# A nanobody against a bacterial HicA-family toxin

The starting design was a 115-residue nanobody (VHH), modelled against helices and loops of a bacterial addiction module toxin of the HicA family. All structures and binding effects described here were predicted by computation, and none was measured in the laboratory.

Target sequence: MSRLPRGLPAKKVVRALARAGFYVRRRRGGSHMILRRDQPYAQVVVPDHRSLDTGTLDNILEGAGLTIDQFLDLL

Starting nanobody: QVQLQESGGGLVQPGGSLRLSCAASGSISSFRGTGWYRQPPGKQREWVATIYRNGNIYYADSVKGRFAISRDNAKNTVYLQMNDLKPEDTAVYYCNAIDRYSNSWGQGTQVTVSS

In silico complex, binder last:
Amino acid sequence: MSRLPRGLPAKKVVRALARAGFYVRRRRGGSHMILRRDQPYAQVVVPDHRSLDTGTLDNILEGAGLTIDQFLDLL
Amino acid sequence: QVQLQESGGGLVQPGGSLRLSCAASGSISSFRGTGWYRQPPGKQREWVATIYRNGNIYYADSVKGRFAISRDNAKNTVYLQMNDLKPEDTAVYYCNAIDRYSNSWGQGTQVTVSS
Repeated sequence: MSRLPRGLPAKKVVRALARAGFYVRRRRGGSHMILRRDQPYAQVVVPDHRSLDTGTLDNILEGAGLTIDQFLDLL
Repeated sequence: QVQLQESGGGLVQPGGSLRLSCAASGSISSFRGTGWYRQPPGKQREWVATIYRNGNIYYADSVKGRFAISRDNAKNTVYLQMNDLKPEDTAVYYCNAIDRYSNSWGQGTQVTVSS
């Protein structure tokens, strides 16, 4: 059963990804953040929104190669 | 629970080749990513190669050009073709698979590159 939190702000998602080894590479168009991890290599785009829907969050986690539980542990 | 089983390890001379296989108990088409890690003697486990669900493939710098990861979805198997092997490639090689809910590891297969 998916247990992804609803409505997480981008700041919390970025912080959790940082704990998984991602860093912000740059901002795109002022509304999106490009995050990269070097080992294993991955790159994800996080919309810089106050509230991210669970579908967007799940897509971010897929690109990051993280399970739901891995992500929750990093919040 | 997805189970992963590596095979294909062994003793090989420098410059030789080996092909590792990782058989999964479930469909590998559902994995977000599958890959290979290795643990050299006395060192921490290190990343080797990953193939993501969308087909993107990435390698650690130390193996680029020598190793090739691939998958066969019909056989639920991920492969690591290792060419031009060097003594520093000696390690236990582990298969890893991640889906939405689980992070699974194989038991490892020993690769020893020695004159």

Residues are numbered sequentially along each chain, without an antibody numbering scheme. In CDR1, the nanobody's Arg32 formed a salt bridge with target Asp58, hydrogen-bonded to the backbones of Asp58 and Leu66, and lay against Leu61 and Glu62. In CDR2, Arg53 paired with target Glu62, while Tyr52 and Tyr58 rested against target Tyr41, with Tyr52 also bonding to its backbone. Framework Trp47 covered the target loop from Gln39 to Tyr41.

From CDR3, Ile98 met target Gly65 and Leu66, and Arg100 and Tyr101 leaned on target Ile68. Arg100 also made a backbone-to-backbone hydrogen bond with Ile68 and a salt bridge with target Asp58. Each variant was built on, and compared with, the best design so far, called the incumbent.

## CDR1 and CDR2 at the target's loops

The first variant, Gly33Leu in CDR1, ranked far better than the starting design. Glycine, having no side chain, had made no lasting contact with the target, whereas leucine reached target Gly65. A glycine on the target leaves its backbone open to close approach, and the leucine probably filled empty space above it. This variant became the incumbent.

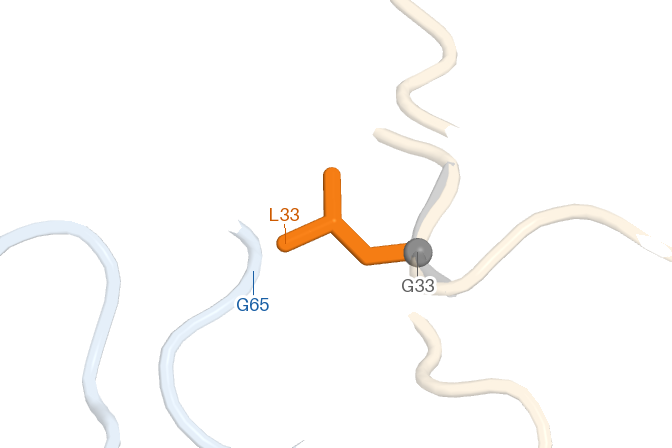
Gly33Leu is shown beside target Gly65, with the old residue in gray, the new side chain in orange and the target in blue. Each close-up shows one of several predicted models, with close polar atoms joined by dashes; the text counts only contacts that most of the models share.

With Tyr58Val in CDR2, predicted affinity was lower. Valine still touched target Tyr41, as the tyrosine had, and binder Tyr52 gained a hydrogen bond to target Arg37. A short, branched side chain presumably offered the Tyr41 ring a poorer surface than another ring did. The incumbent kept its tyrosine.

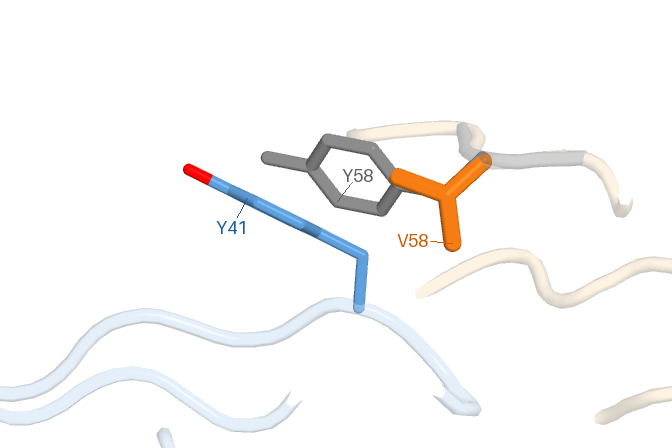
Tyr58Val is shown with target Tyr41.

Ser102Thr in CDR3 left the ranking essentially unchanged. Serine and threonine both only grazed target Thr67, so the extra methyl group seemed neither to find a partner nor to get in the way. The substitution was not carried forward.

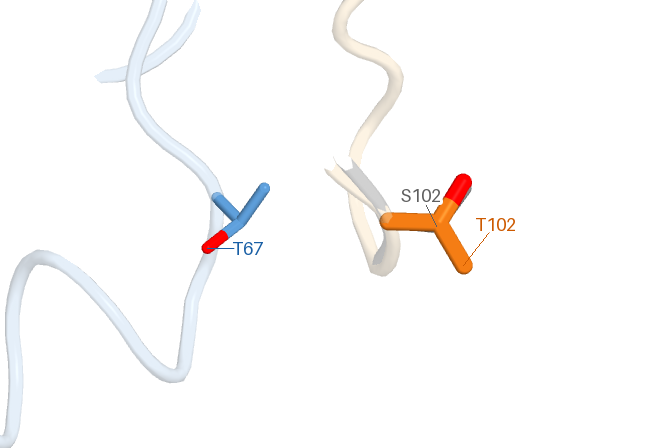
Ser102Thr is shown next to target Thr67.

Asp99Thr, also in CDR3, outperformed the incumbent in silico and was kept alongside Leu33. Position 99 had only marginal contact with target Leu66 and Thr67, before and after. Elsewhere, binder Arg32 recovered its hydrogen bond to the backbone of target Asp58, which had disappeared when Leu33 came in. The benefit may therefore have been indirect: removing a negative charge could suit a site bearing Asp58 and Glu62, or threonine could have helped shape the loop.

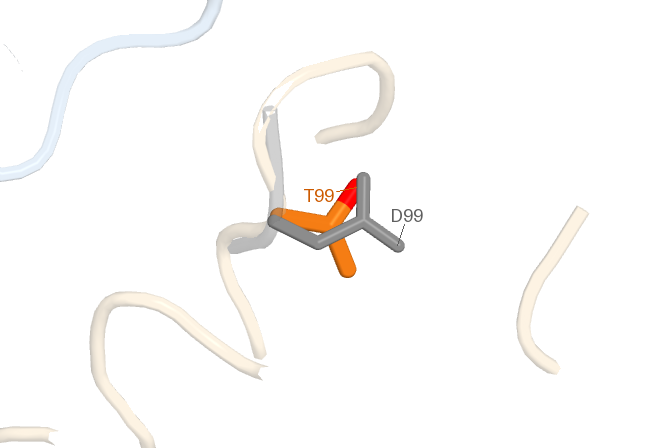
Asp99Thr is shown with no target residue near enough to be drawn.

## Around the acidic helix and the loop that follows it

A variant combining Arg32Lys, Ile98Thr and Tyr101Phe ranked far worse. In the incumbent, Arg32 had spanned the target from Asp58 to Leu66, Ile98 had covered target Gly65 and Leu66, and Tyr101 had lain against target Ile68 and, by this stage, Met1. The variant could not be placed on the target with confidence, so there were no reliable new contacts to read. This result alone could not divide the blame among the substitutions, and all were dropped.

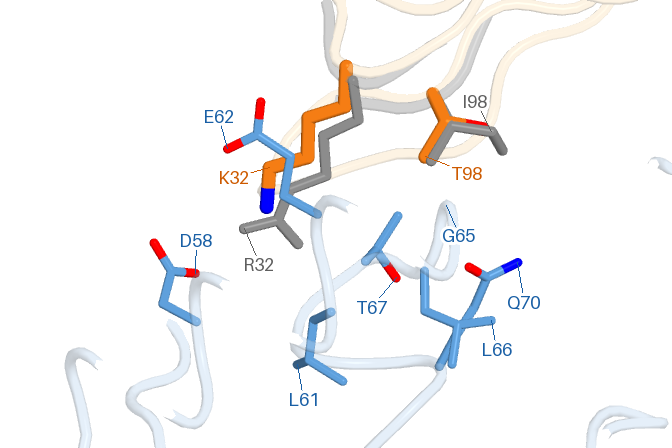
Arg32Lys and Ile98Thr are overlaid on the incumbent's pose, near target Asp58, Leu61, Glu62, Gly65 and Leu66.

Predicted affinity was also much lower with Arg32Gln, Arg53Lys and Thr99Ala together, and the incumbent stood. Glutamine removed the charge that had paired with target Asp58, lysine changed the group that had bridged to target Glu62, and alanine trimmed a residue at the fringe of target Leu66 and Thr67. No dependable binding arrangement emerged. Poorer pairing with the acidic helix was a plausible cause, though the substitutions were not tested separately.

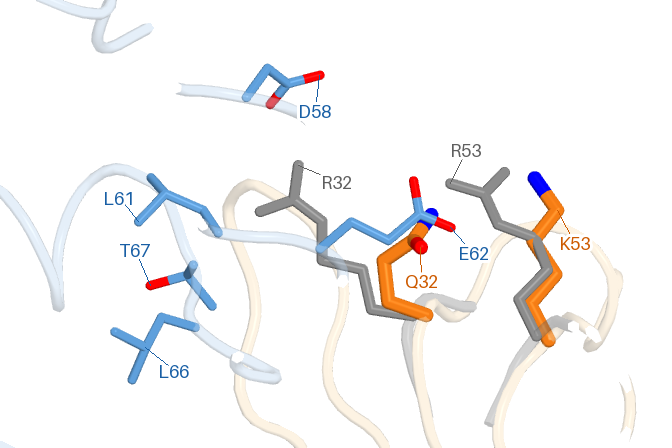
Arg32Gln and Arg53Lys are superimposed on the incumbent's pose, with target Asp58, Leu61, Glu62, Leu66 and Thr67.

When Arg100Thr was made alone in CDR3, the modelled interface deteriorated sharply. Threonine preserved both the backbone hydrogen bond and the packing with target Ile68, but the salt bridge to target Asp58 was gone. Binder Arg32 also lost its bond to the Asp58 backbone, and binder Tyr101 came away from target Met1. Since the Ile68 contacts survived, much of the arginine's value appeared to lie in carrying a positive charge out to Asp58. Arg100 stayed.

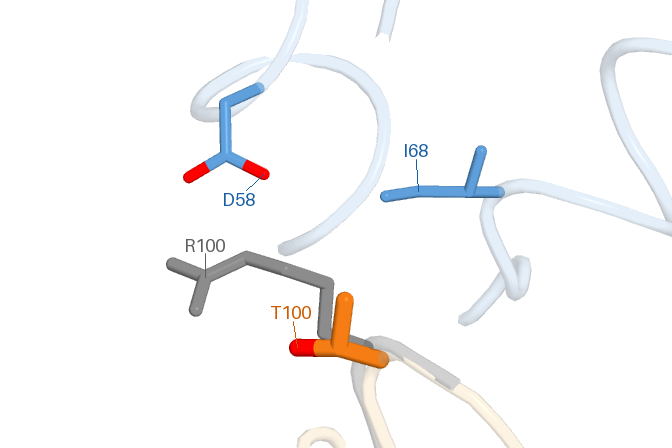
Arg100Thr is shown with target Asp58 and Ile68.

The next variant joined Leu33Asn and Ile98Thr with the reversion Thr99Asp, and it underperformed badly in silico. Where Leu33 had sat against target Gly65, asparagine only brushed it. Likewise, Thr98 merely skimmed target Gly65, Leu66 and Thr67, in place of isoleucine's closer fit, while position 99 remained peripheral. Polar groups probably covered this loop less well than the hydrophobic ones had, but the aspartate had already ranked below threonine and may have added to the cost. None was retained.

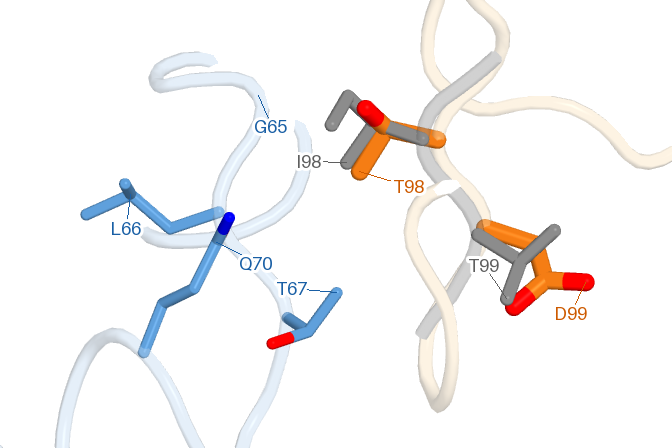
Ile98Thr and Thr99Asp are shown with target Gly65, Leu66, Thr67 and Gln70.

## CDR1 opposite target Asp58 and Leu66

On its own, Arg32Asn ranked far below the incumbent and was discarded. The prediction did not settle on a trustworthy complex. Asparagine can donate hydrogen bonds, but it is neutral and much shorter than arginine, so it was unlikely to replace the salt bridge to target Asp58 or to reach the backbones of both Asp58 and Leu66.

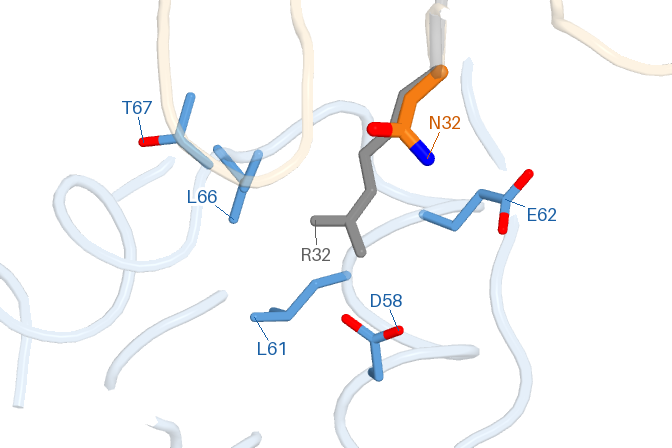
Arg32Asn is placed on the incumbent's pose, among target Asp58, Leu61, Glu62, Leu66 and Thr67.

Arg32Ile gave much lower predicted affinity as well, and was set aside. Its position on the target was again uncertain. Isoleucine might in principle mimic the way arginine's aliphatic stem lay along target Leu61 and Glu62, but its side chain has no charge and donates no hydrogen bonds. Hydrophobic bulk alone was apparently insufficient.

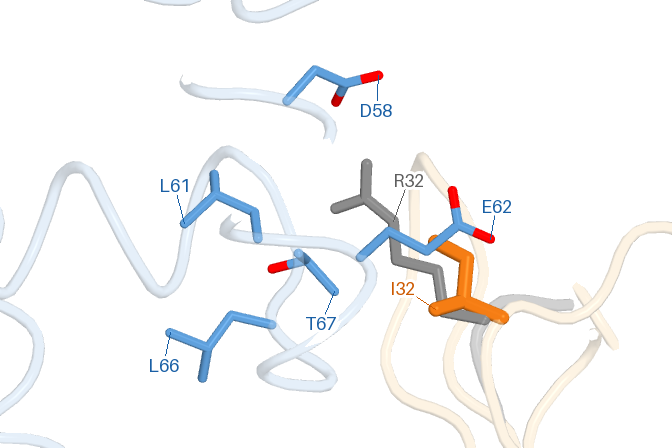
Arg32Ile is overlaid on the incumbent's pose, beside target Asp58, Leu61, Glu62, Leu66 and Thr67.

Arg32Lys, now without accompanying substitutions, underperformed in silico by a wide margin. It too yielded no reliable placement, even though lysine kept the charge and most of the length. Taken with asparagine and isoleucine, this pointed to the guanidinium group itself, whose flat array of donors can engage a carboxylate and backbone carbonyls at once. It also showed that Arg32Lys could have sufficed to sink the earlier combination, leaving the effect of Tyr101Phe unknown. Arg32 remained in place.

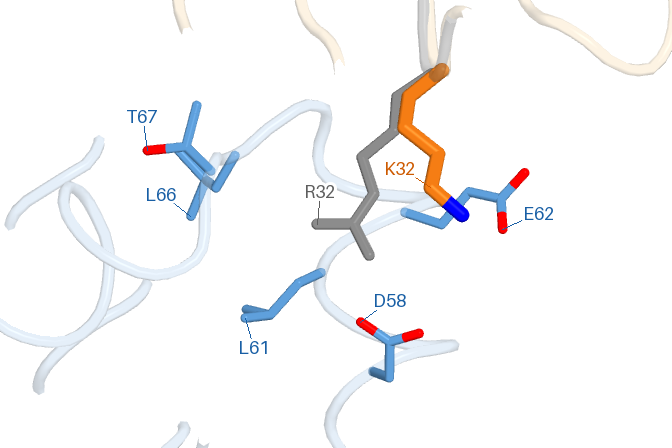
Arg32Lys is superimposed on the incumbent's pose, with target Asp58, Leu61, Glu62, Leu66 and Thr67.

## Between target Tyr41 and the end of the acidic helix

Together, Tyr52Arg, Thr99Ser and Arg100Lys ranked far worse and were not adopted. Binder Tyr52 had bonded to the backbone of target Tyr41, Thr99 had sat at the edge of the interface, and Arg100 had held target Asp58 and Ile68. The new complex was too uncertain to interpret, and no single substitution could be blamed. The variant did carry more positive charge, which suggested that net charge could not stand in for fit, even near an acidic helix.

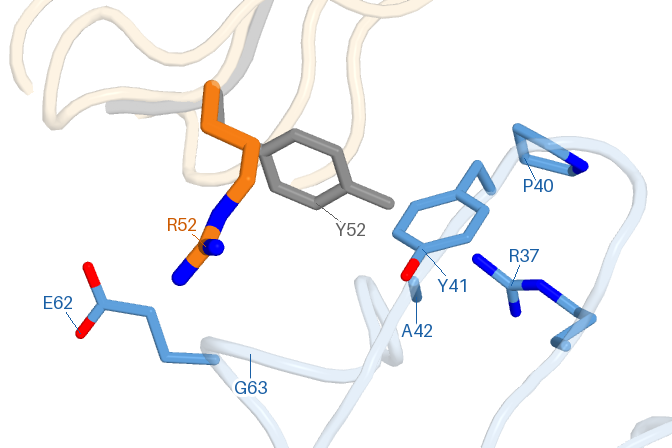
Tyr52Arg is laid over the incumbent's pose, near target Arg37, Pro40, Tyr41, Ala42, Glu62 and Gly63.

The modelled interface deteriorated with Leu33His in CDR1. Histidine maintained leucine's contact with target Gly65 and added a hydrogen bond to the backbone of target Glu62, while binder Tyr101 lost touch with target Met1. A polar ring must shed water to enter an interface, and the new bond may not have repaid that cost. Leucine was retained.

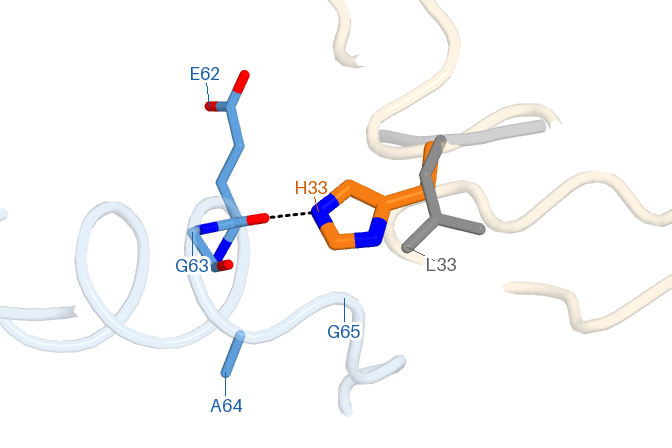
Leu33His is shown with target Glu62, Gly63, Ala64 and Gly65.

The following variant carried Thr34Val in CDR1, Tyr58His in CDR2 and Asn103Ser in CDR3, and its predicted affinity was higher. Neither threonine nor valine at position 34 made sustained contact with the target. His58 took over the tyrosine's place against target Tyr41, consistent with a ring suiting that spot better than valine had. Ser103, like the asparagine, hardly reached target Thr67 and Gln70.

The contact changes lay elsewhere. Binder Tyr52 gave up its bond to the backbone of target Tyr41 and instead rested against target Gly63, bonding to that backbone. Binder Trp47 regained contact with Tyr41, which had lapsed since the start, while Leu33 lost its packing against target Gly65 and Ile98 its packing against target Leu66. This looked like a small reseating of the nanobody, for which no one substitution could take credit. All three passed into the new incumbent.

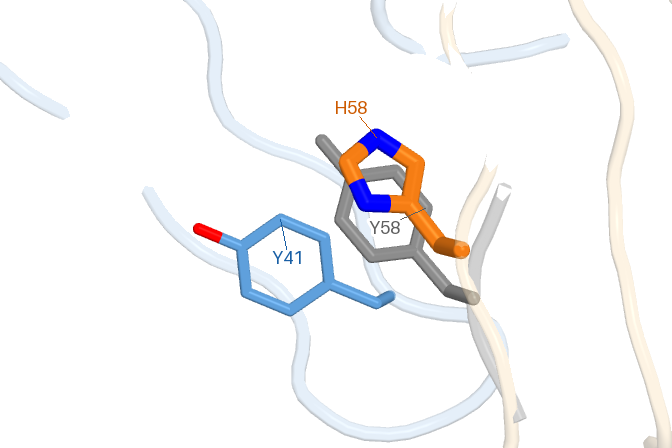
Tyr58His is shown against target Tyr41.

## The margins at target Thr67 and Pro40

Ser102Leu in CDR3 ranked far worse than this incumbent, so serine stayed. Leucine had the same glancing contact with target Thr67, and the contacts did not explain the loss. Given that threonine had been tolerated in an earlier background, the loop may have preferred a small polar residue here.

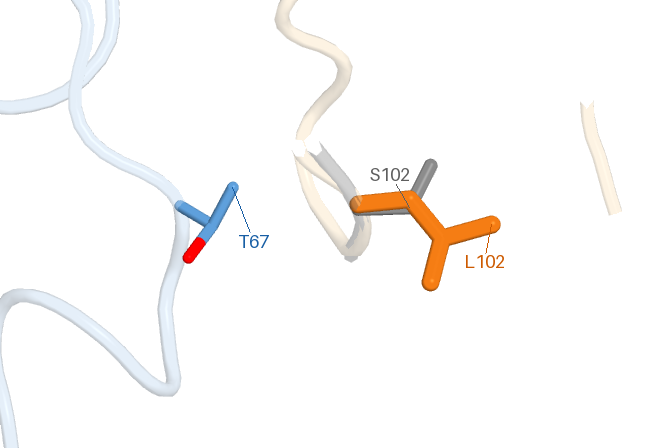
Ser102Leu is shown beside target Thr67.

With Thr50Phe in CDR2, the modelled interface deteriorated greatly, and the variant was rejected. Despite its size, phenylalanine only grazed target Pro40, as threonine had. Binder Tyr52 left target Gly63 and bonded instead to target Arg37 and the Tyr41 backbone, while binder Leu33 returned to target Gly65. The bulky ring may have displaced its neighbours, at a cost that the added contacts did not offset.

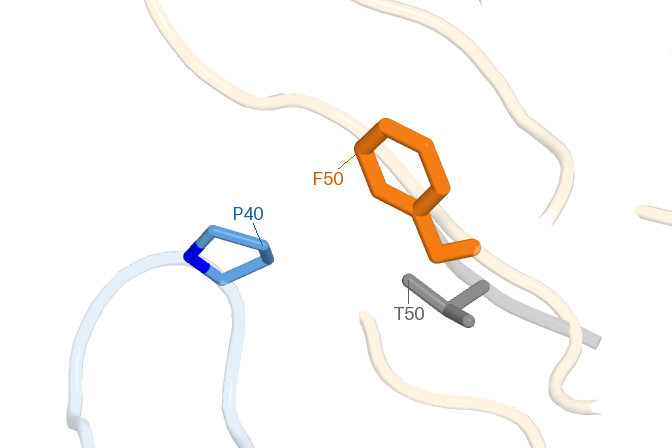
Thr50Phe is shown with target Pro40.

## The interface as a whole

The best design overall carried Gly33Leu, Thr34Val, Tyr58His, Asp99Thr and Asn103Ser. It ranked far better than the start, and its interface was predicted with confidence. The original salt bridges were all present, and binder Arg32 now paired with target Glu62 as well as Asp58.

Final nanobody: QVQLQESGGGLVQPGGSLRLSCAASGSISSFRLVGWYRQPPGKQREWVATIYRNGNIHYADSVKGRFAISRDNAKNTVYLQMNDLKPEDTAVYYCNAITRYSSSWGQGTQVTVSS

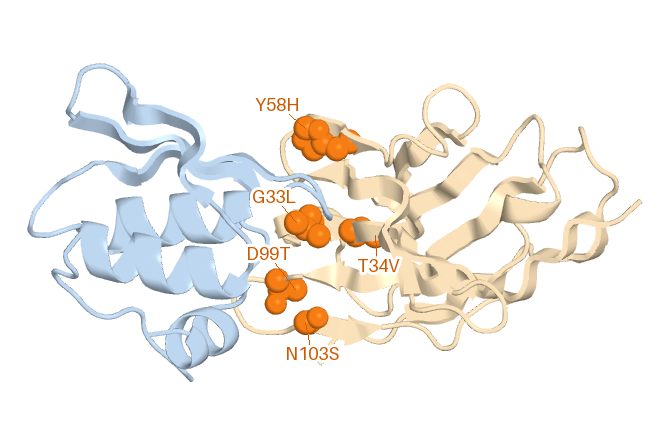
The whole final complex is shown with the target in pale blue, the nanobody in pale orange and the side chains that differ from the start as orange spheres.

Above all, the predictions favored arginine at binder positions 32 and 100, facing the target's acidic helix. At position 32 even lysine was a poor replacement, and at position 100 holding target Ile68 without the salt bridge was not enough. Binder Arg53 added to the pairing with target Glu62, although it was never changed alone.

Around these charges, the favored binder placed hydrophobic side chains near target Gly65: leucine at position 33, though its direct contact came and went, and, on less direct evidence, isoleucine at 98. It offered target Tyr41 a ring, tyrosine or histidine, from position 58. Binder Trp47 over the Gln39 to Tyr41 loop, Tyr52 at target Gly63 and Tyr101 against target Met1 and Ile68 completed the interface, without being tested individually.

At the binder's margins, the predictions favored small, neutral residues, with threonine at 50 and 99 and serine or threonine at 102. They argued against aspartate at 99, against bulky hydrophobic groups at 50 or 102, and against trading leucine at 33 for a polar ring, even one that added a hydrogen bond.